The starting design is a 120-residue nanobody (VHH) directed at FlgI, the flagellar basal body P-ring protein of Reinekea, whose sequence here may represent a single domain. All structures and outcomes are computed, and none has been confirmed by experiment.

Target sequence: MKTIFLILLISLSMAAHAEPLGNLASVEDGLDSTNLDNVSDDYIRLTLNVASYQTASAIKNAVESWLGPDMVIVESASLLKIQAPRDSTARVEFLSALLNLDIQ

Starting nanobody sequence: QVQLQESGGGSVQAGGSLRLSCVASGSDVKFSYMDWYRQAPGKQRELVAGIAYKTYTNYGDFVKGRFTISRDNAKNTVYLQMDSLKPEDTAVYYCAATGRDETGESDHYWGHGTQVTVSS

Modelled complex:
């Protein structure tokens, strides 16, 4: 009886790691006054709430599984760039989907 | 040197269908996004649809389920299936693509456009 209870606790622990990207990072969107160089509008920046290469790698994997390869540049343990749609209206919908992306 | 070439435009009666294609040539780069824009006379250019390398898509509000974007990554080709066409869909349709160049910097490309004309 005590052994079954311990197994259930282990199972719960392994399932508890998913959470939305918006809980792990904040977004800086550079669409505004920096558009003198159009290429800067191709990225958004994420700053992790807690610096971690493990978390940065998990975000990169989740985003690239969703969008495709070479979409995320990890600049540091707390800073990432993500390629985003250039259209301002599409970008709003994209950011909402991105922030709700489940990160393992 | 990347070049984008649209095809499949033309004239059709309202309620009809057209399928646009855009082929990217001159590079082995994987395009992060491929998009369709349109511009009617006297109007601003507006997004019709966009597609990432995998499954993410987005559509302009006016599409209302009438158009479908898709891509064939092996051919560097993006498609726009346009159904239930209306006269207000009359415009020049432009292909666009976003990718990273050989230095790792983001870059973007535009096609020359293809005319779509929908008559009553």
């Amino acid at each position: 009886m005590k052994t079954i209870f311990l197994i259930l606790l282990i199972s719960l622990s392994m399932a508890a790691h998913a959470e939305p990207l918006g809980n792990l990072a904040s977004v800086e969107d550079g669409l505004d006054s920096t558009n003198l160089d159009n290429v800067s509008d191709d990225y958004i920046r994420l700053t992790l709430n807690v610096a971690s290469y493990q978390t940065a790698s998990a975000i990169k994997n989740a985003v690239e599984s969703w969008l495709g390869p070479d979409m995320v540049i990890v600049e540091s343990a707390s800073l990432l760039k993500i390629q985003a749609p250039r259209d301002s209206t599409a970008r709003v919908e994209f950011l909402s989907a991105l922030l709700n992306l489940d990160i393992q | 040197q990347v070049q984008l070439q649209e095809s499949g435009g033309g004239s059709v009666q309202a309620g009809g269908s057209l399928r646009l294609s855009c082929v990217a040539s001159g590079s082995d780069v994987k395009f992060s996004y491929m998009d369709w824009y349109r511009q009617a006379p006297g109007k601003q250019r507006e997004l019709v649809a966009g597609i990432a390398y995998k499954t993410y898509t987005n559509y302009g509000d006016f599409v209302k389920g009438r158009f479908t974007i898709s891509r064939d990554n092996a051919k560097n080709t993006v498609y726009l299936q346009m159904d239930s066409l209306k006269p207000e869909d009359t415009a020049v349709y432009y292909c666009a693509a976003t990718g990273r160049d050989e230095t790792g910097e983001s870059d973007h490309y535009w096609g020359h456009g293809t005319q779509v004309t929908v008559s009553s």

Numbering runs sequentially along each chain and follows no antibody scheme. In CDR1, Ser32 and Tyr33 rest on target Met71 and hydrogen-bond to target Gln83, with the tyrosine ring extending over target Ala84 and Pro85. CDR2 lies along a helix end and the following loop, from target Trp66 to Pro69, where binder Tyr53 and Lys54 form main-chain hydrogen bonds with target Leu67. In CDR3, Arg100 reaches the backbone of target Asp70, Ser106 sits by target Asp42 and Tyr43, and His108 lies against target Arg86. Framework Leu47 touches target Asp87. All mutations are in the nanobody, and each variant is compared with the template, the best design up to that point.

Introduced into the template, Thr98Glu produces a large predicted loss in binding. This CDR3 threonine only grazes target Asp42, Gln83 and Arg86. Glutamate brings a negative charge close to target Asp42 without finding a positive partner, and this uncompensated repulsion is a plausible cause. Binder Ser106 also loses its hydrogen bond to target Gln83.

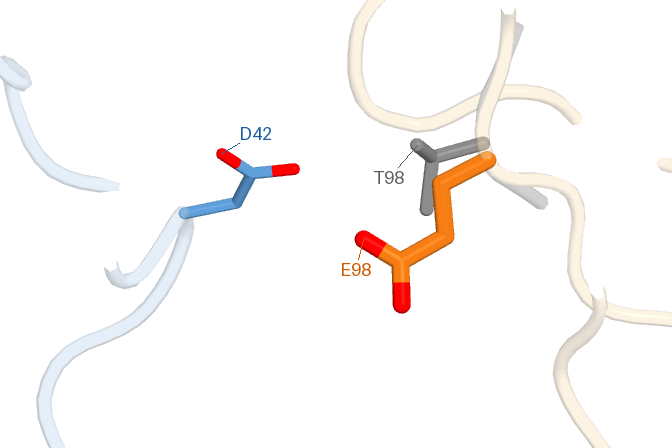
Thr98Glu beside target Asp42, with the earlier binder laid onto the new pose and, as in all close-ups, the old side chain gray, the new one orange and target residues blue. The close-ups each come from a single predicted structure, whose polar contacts are dashed; the discussion ignores those that don't recur across predictions.

For Tyr53Phe/Arg100Leu/Ser106Leu, the predicted outcome is a large loss of affinity. The mutations remove a hydroxyl from the CDR2 ring that covers target Gly68 and Pro69, and replace two hydrogen-bonding CDR3 side chains with hydrocarbon. The variant cannot be placed reliably on the target, so its contacts are unknown and no single mutation can be blamed.

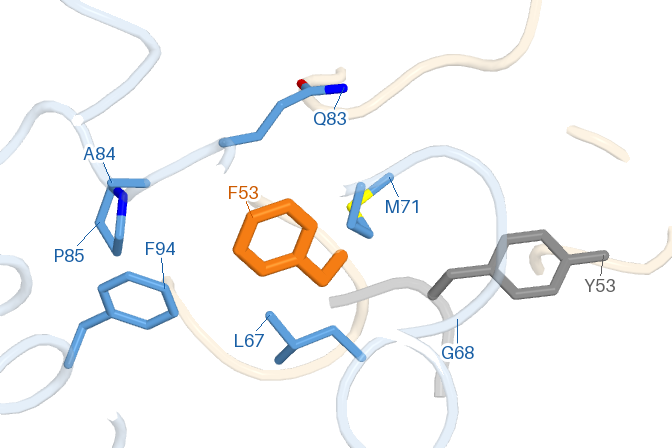
Tyr53Phe with target Leu67, Gly68 and Met71.

Should Ser106Ile be adopted, the target is expected to be held more tightly. The serine hydrogen-bonds to target Asp42 and Gln83. Isoleucine gives up those bonds and lies against both residues and the ring of target Tyr43, which suggests that close packing is worth more here than a hydroxyl. Binder Arg100 also exchanges its contact with target Ile73 for a hydrogen bond to target Tyr43, while binder Thr55 gains hydrogen bonds to the backbone of target Trp66 and binder Asn58 leaves target Ala90. This variant becomes the template.

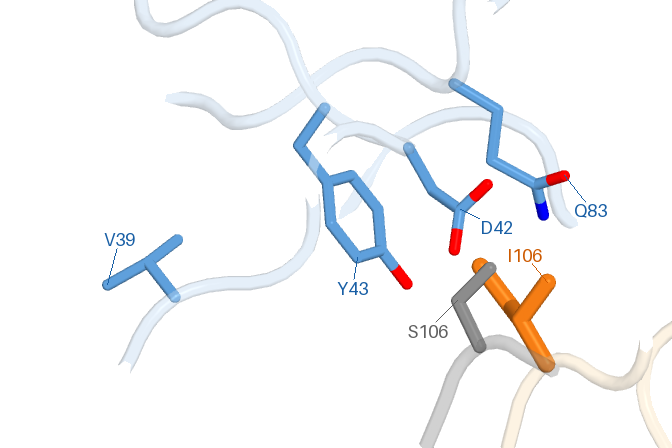
Ser106Ile among target Val39, Asp42, Tyr43 and Gln83.

Placed in the new template, Lys30Arg produces no net change in predicted binding. The CDR1 lysine scarcely reaches target Pro69, whereas arginine rests on it and forms a salt bridge with target Asp70. An ion pair at the rim of an interface may gain little over the hydration it displaces, which could explain the result. The template keeps Lys30.

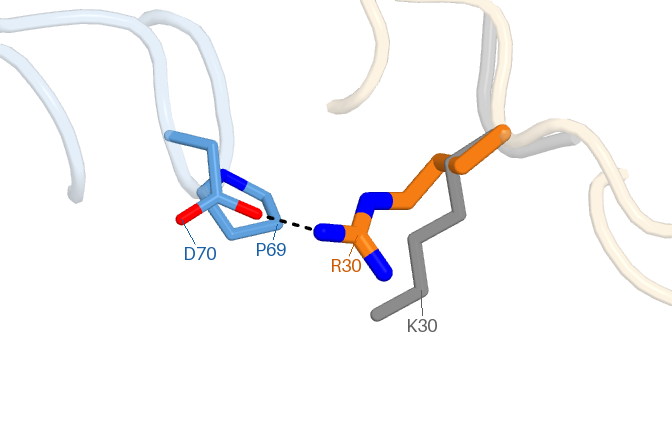
Lys30Arg next to target Pro69 and Asp70.

For Tyr33Ala/Tyr53Phe/Arg100Leu, the computed outcome is a large loss of affinity. Alanine removes the ring that spans target Met71 and Gln83 to Pro85, and leucine cannot make the side-chain hydrogen bonds of Arg100. Either could be costly, but no dependable pose emerges and the three effects cannot be separated.

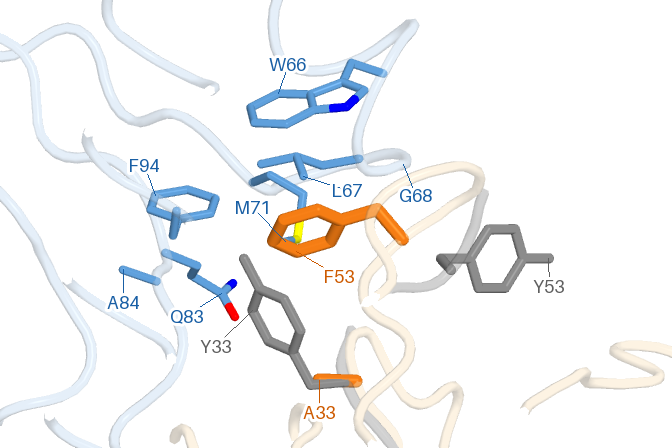
Tyr53Phe and Tyr33Ala laid onto the earlier design's pose, near target Leu67, Gly68, Met71 and Gln83.

Should Arg100Phe/Ile106Leu/His108Asn be adopted, the target is expected to be held more weakly. The nanobody shifts, with Phe100 settling among target Tyr43, Met71, Ile73 and Lys81 to Gln83, and Leu106 reaching target Val39 and Ser40. However, the hydrogen bonds of Arg100 are gone, as are those that His108 makes to target Asp42 and Arg86 in the template. Binder Tyr33 also leaves target Met71 and Gln83. The added packing apparently does not repay these losses, and the template is retained.

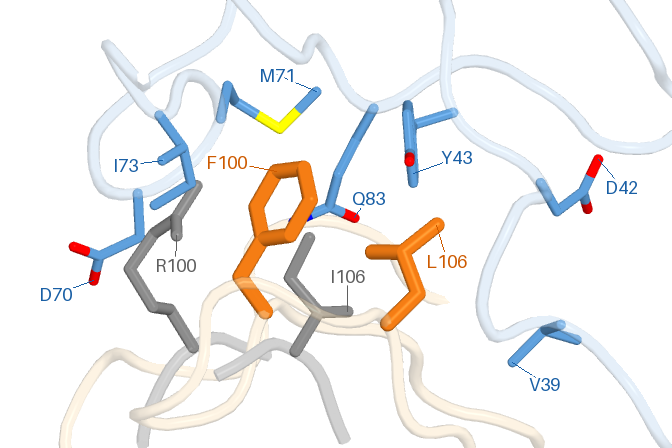
Arg100Phe and Ile106Leu near target Asp42, Tyr43, Met71 and Ile73, with the earlier binder laid onto the new pose.

Introduced into the template, Arg100Tyr/Ile106Arg/His108Tyr produces a large drop in predicted binding. The same three CDR3 positions change, with a positive charge now replacing the isoleucine beside target Asp42. Although that pairing looks complementary, the variant finds no well-defined placement, and there are no contacts from which to explain the loss.

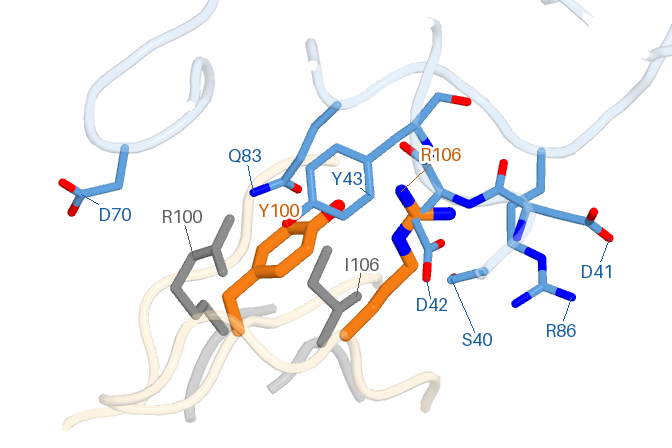
Ile106Arg and Arg100Tyr laid onto the earlier design's pose, near target Asp42, Tyr43, Asp70 and Gln83.

For Tyr56Phe, the prediction is essentially unchanged affinity. Both CDR2 rings lie on the hydrophobic patch formed by target Trp66, Leu67 and Phe94. Phenylalanine also touches target Glu93, and binder Asn58 regains target Ala90. The ring appears to supply the useful contact, with the hydroxyl dispensable. Tyr56 stays in the template.

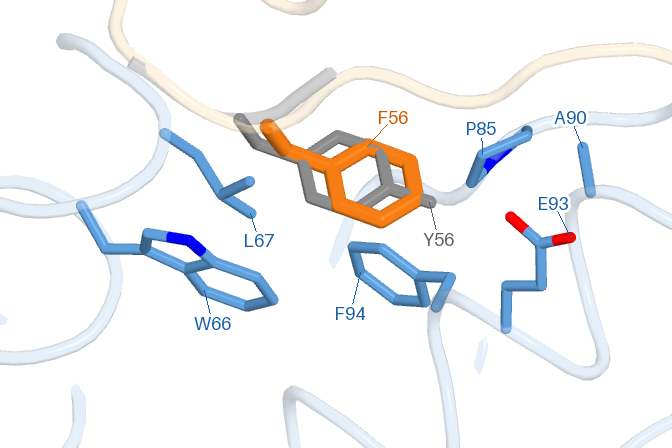
Tyr56Phe against target Trp66, Leu67, Glu93 and Phe94.

Should Tyr53Trp be adopted, the target is expected to be held about equally tightly. Tryptophan keeps the main-chain hydrogen bond to target Leu67 and covers target Gly68 and Pro69, just as tyrosine does. The larger ring finds no new partner, probably because tyrosine already covers what this turn offers. The mutation is not carried forward.

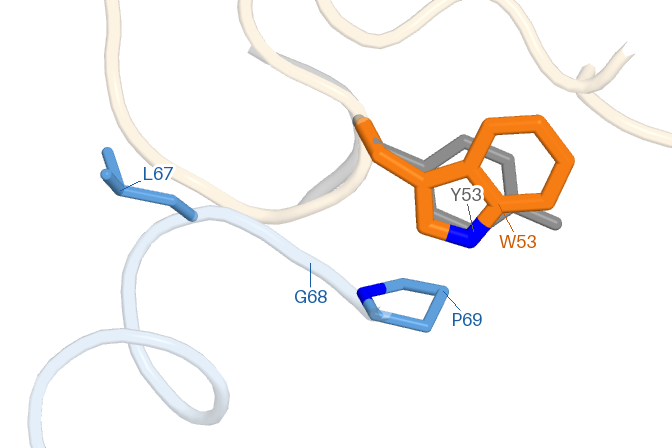
Tyr53Trp over target Leu67, Gly68 and Pro69.

Added to the template, Ala52Glu/Tyr59Gln/Arg100Trp produces a large loss in modelled binding. Glu52 leaves target Leu67, on which the alanine rests, and forms a salt bridge with target Arg86. Gln59 makes no lasting contact, though the tyrosine had only brushed target Glu93. Trp100 keeps a bond to the backbone of target Asp70 and packs broadly around target Ile73, but loses the bond to target Tyr43. The nanobody moves, breaking the hydrogen bonds from binder Ser32 to target Gln83 and from binder Tyr53 to target Leu67. The new contacts thus seem to come at the expense of the original fit.

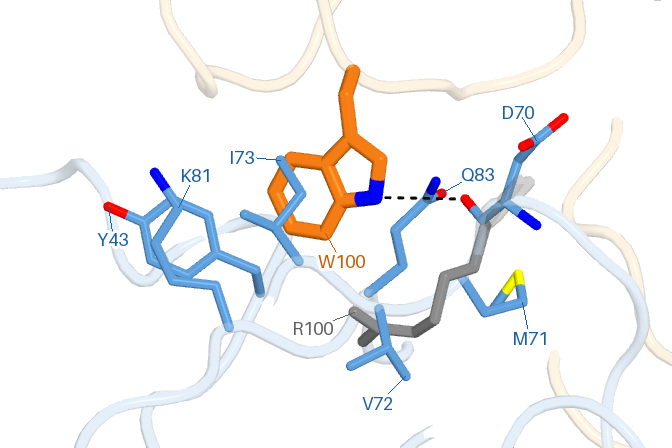
Arg100Trp among target Tyr43, Asp70, Met71, Ile73 and Lys81, with the earlier binder laid onto the new pose.

For Arg100Asn, the predicted outcome is a large loss of affinity. Asparagine still bonds to the backbone of target Asp70 and touches target Ile73, but it lacks the bond to target Tyr43. Binder Tyr33 also loses its contacts with target Met71 and Ala84 and its bond to the backbone of target Gln83. As a lone mutation, this isolates the importance of Arg100. Its length and guanidinium group probably let it bridge two parts of the target while leaving CDR1 seated.

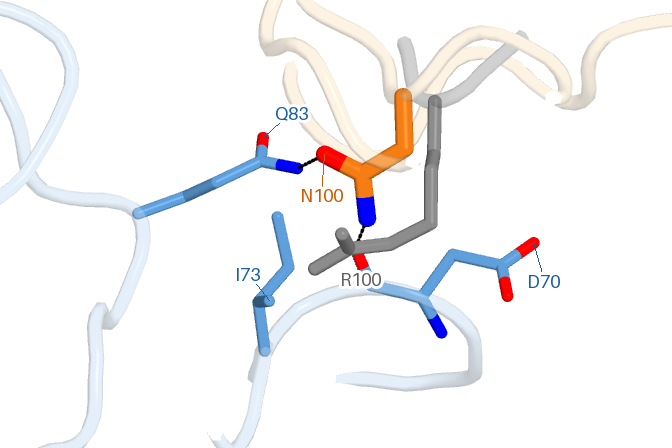
Arg100Asn near target Asp70, Ile73 and Gln83, with the earlier binder laid onto the new pose.

Should Ala52Ser be adopted, the target is expected to be held about as tightly as before. Serine preserves the contact with target Leu67 and adds a hydrogen bond to its backbone. The bond may only offset the cost of taking a hydroxyl out of water. Ala52 remains in the template.

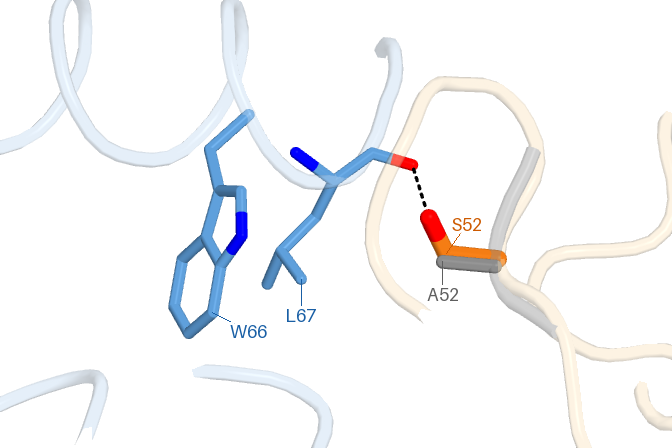
Ala52Ser beside target Trp66 and Leu67.

Introduced into the template, Tyr33Lys/Lys54Gln/Arg100Thr produces a large predicted loss in binding. A flexible, charged side chain replaces the CDR1 ring, threonine shortens position 100, and glutamine removes the charge from the residue lying along target Leu67 and Gly68. No trustworthy pose is obtained. Losing Arg100 could suffice, so the result says little about the other two positions.

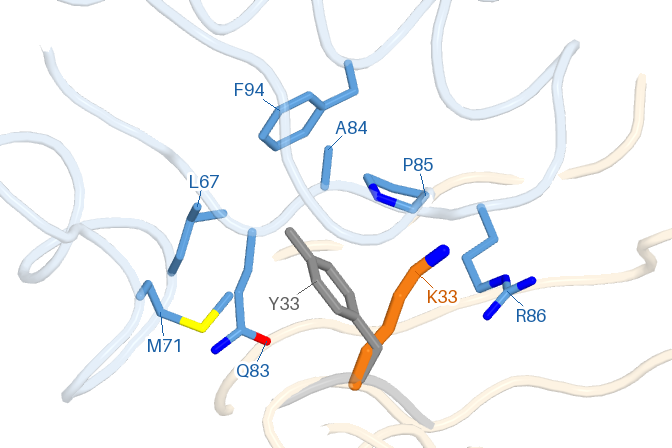
Tyr33Lys laid onto the earlier design's pose, near target Met71, Gln83, Ala84 and Pro85.

For Ala52Tyr/Arg100Thr/Ile106Val, the computed outcome is a large loss of affinity. Tyr52 spreads from target Leu67 onto target Met71, Pro85 and Phe94, while binder Ser32 and Tyr33 both lose target Met71, perhaps through crowding. Thr100 bonds to target Gln83 in place of Tyr43 and Asp70, and the smaller Val106 only skims the surface that isoleucine covers. All three may contribute.

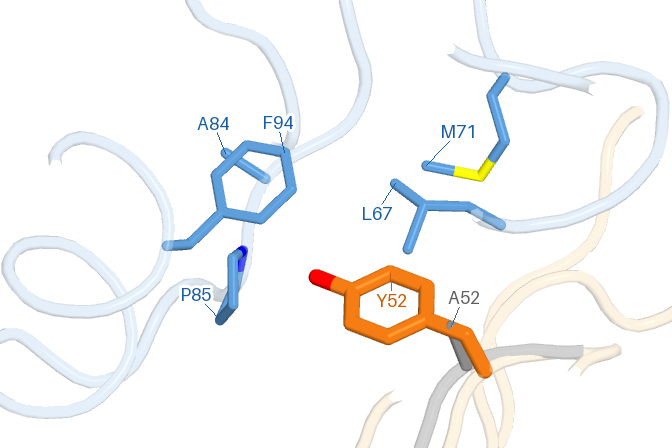
Ala52Tyr among target Leu67, Met71, Pro85 and Phe94.

Should Ser32Phe/Tyr33Val/Thr55Ser be adopted, the target is expected to be held far more weakly. Phenylalanine puts bulk where serine bonds to target Gln83, valine removes the neighbouring ring, and Thr55Ser trims the residue bonded to target Trp66. The variant has no reliable pose even though Arg100 is intact. The altered CDR1 pair is the likelier cause, although neither mutation is isolated.

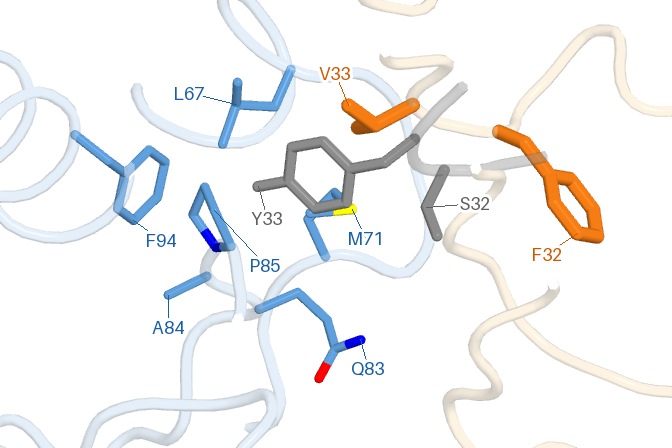
Tyr33Val and Ser32Phe with target Met71, Gln83, Ala84 and Pro85.

Introduced into the template, Lys30Arg/Asn58Phe/Thr98Asp produces a gain in predicted binding. Arg30 again pairs with target Asp70. Phe58 in CDR2 lies on target Pro85 and Ala90, which asparagine hardly reaches. Asp98 is close to the like charge of target Asp42, as glutamate was, but it also forms a salt bridge with target Arg86 that may compensate. Binder Lys54 gains a bond to the backbone of target Ser65, while binder Thr55 loses its bonds to target Trp66. Since Lys30Arg alone was neutral, the gain probably involves the other two mutations, whose shares are unknown. All three are carried forward.

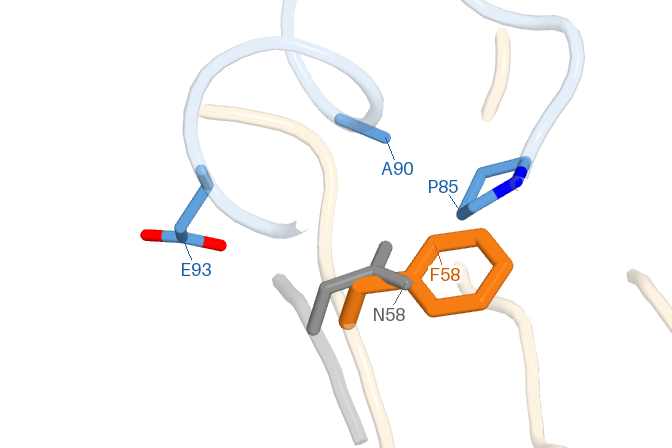
Asn58Phe beside target Pro85, Ala90 and Glu93.

The best design overall carries Lys30Arg/Asn58Phe/Thr98Asp/Ser106Ile. It is predicted to bind far better than the starting nanobody, and its interface is modelled with confidence.

Final nanobody sequence: QVQLQESGGGSVQAGGSLRLSCVASGSDVRFSYMDWYRQAPGKQRELVAGIAYKTYTFYGDFVKGRFTISRDNAKNTVYLQMDSLKPEDTAVYYCAADGRDETGEIDHYWGHGTQVTVSS

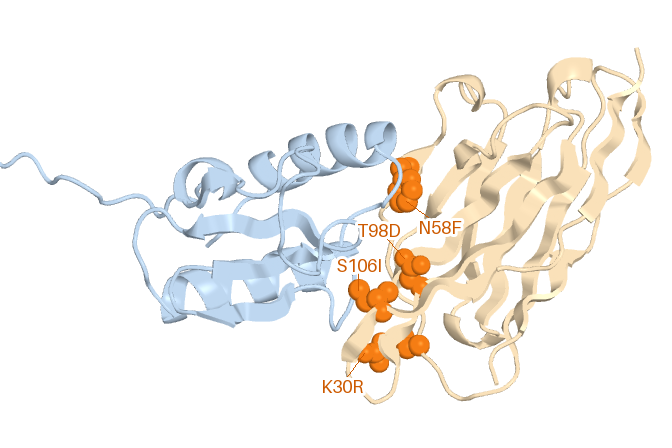
The whole final complex, with the target pale blue, the binder pale orange and the side chains that differ from the start shown as orange spheres.

Against this target, the predictions favor arginine at binder position 100, bridging target Tyr43 and the Asp70 backbone, with a branched hydrophobic isoleucine at 106 packed against target Asp42, Tyr43 and Gln83. They also favor keeping the small, polar Ser32 and aromatic Tyr33 over target Met71 and Gln83, and His108 by target Arg86, although these were changed only in combinations. CDR2 does well with its backbone bonded to target Leu67, a small residue at 52, and aromatic rings at 53 and 56, where the exact ring appears less important. Phenylalanine at 58 and aspartate at 98 are favored as a set with arginine at 30. The predictions disfavor replacing Arg100, placing an acid near target Asp42 without a positive partner, and adding contacts that pull Tyr33 or the CDR2 backbone out of place.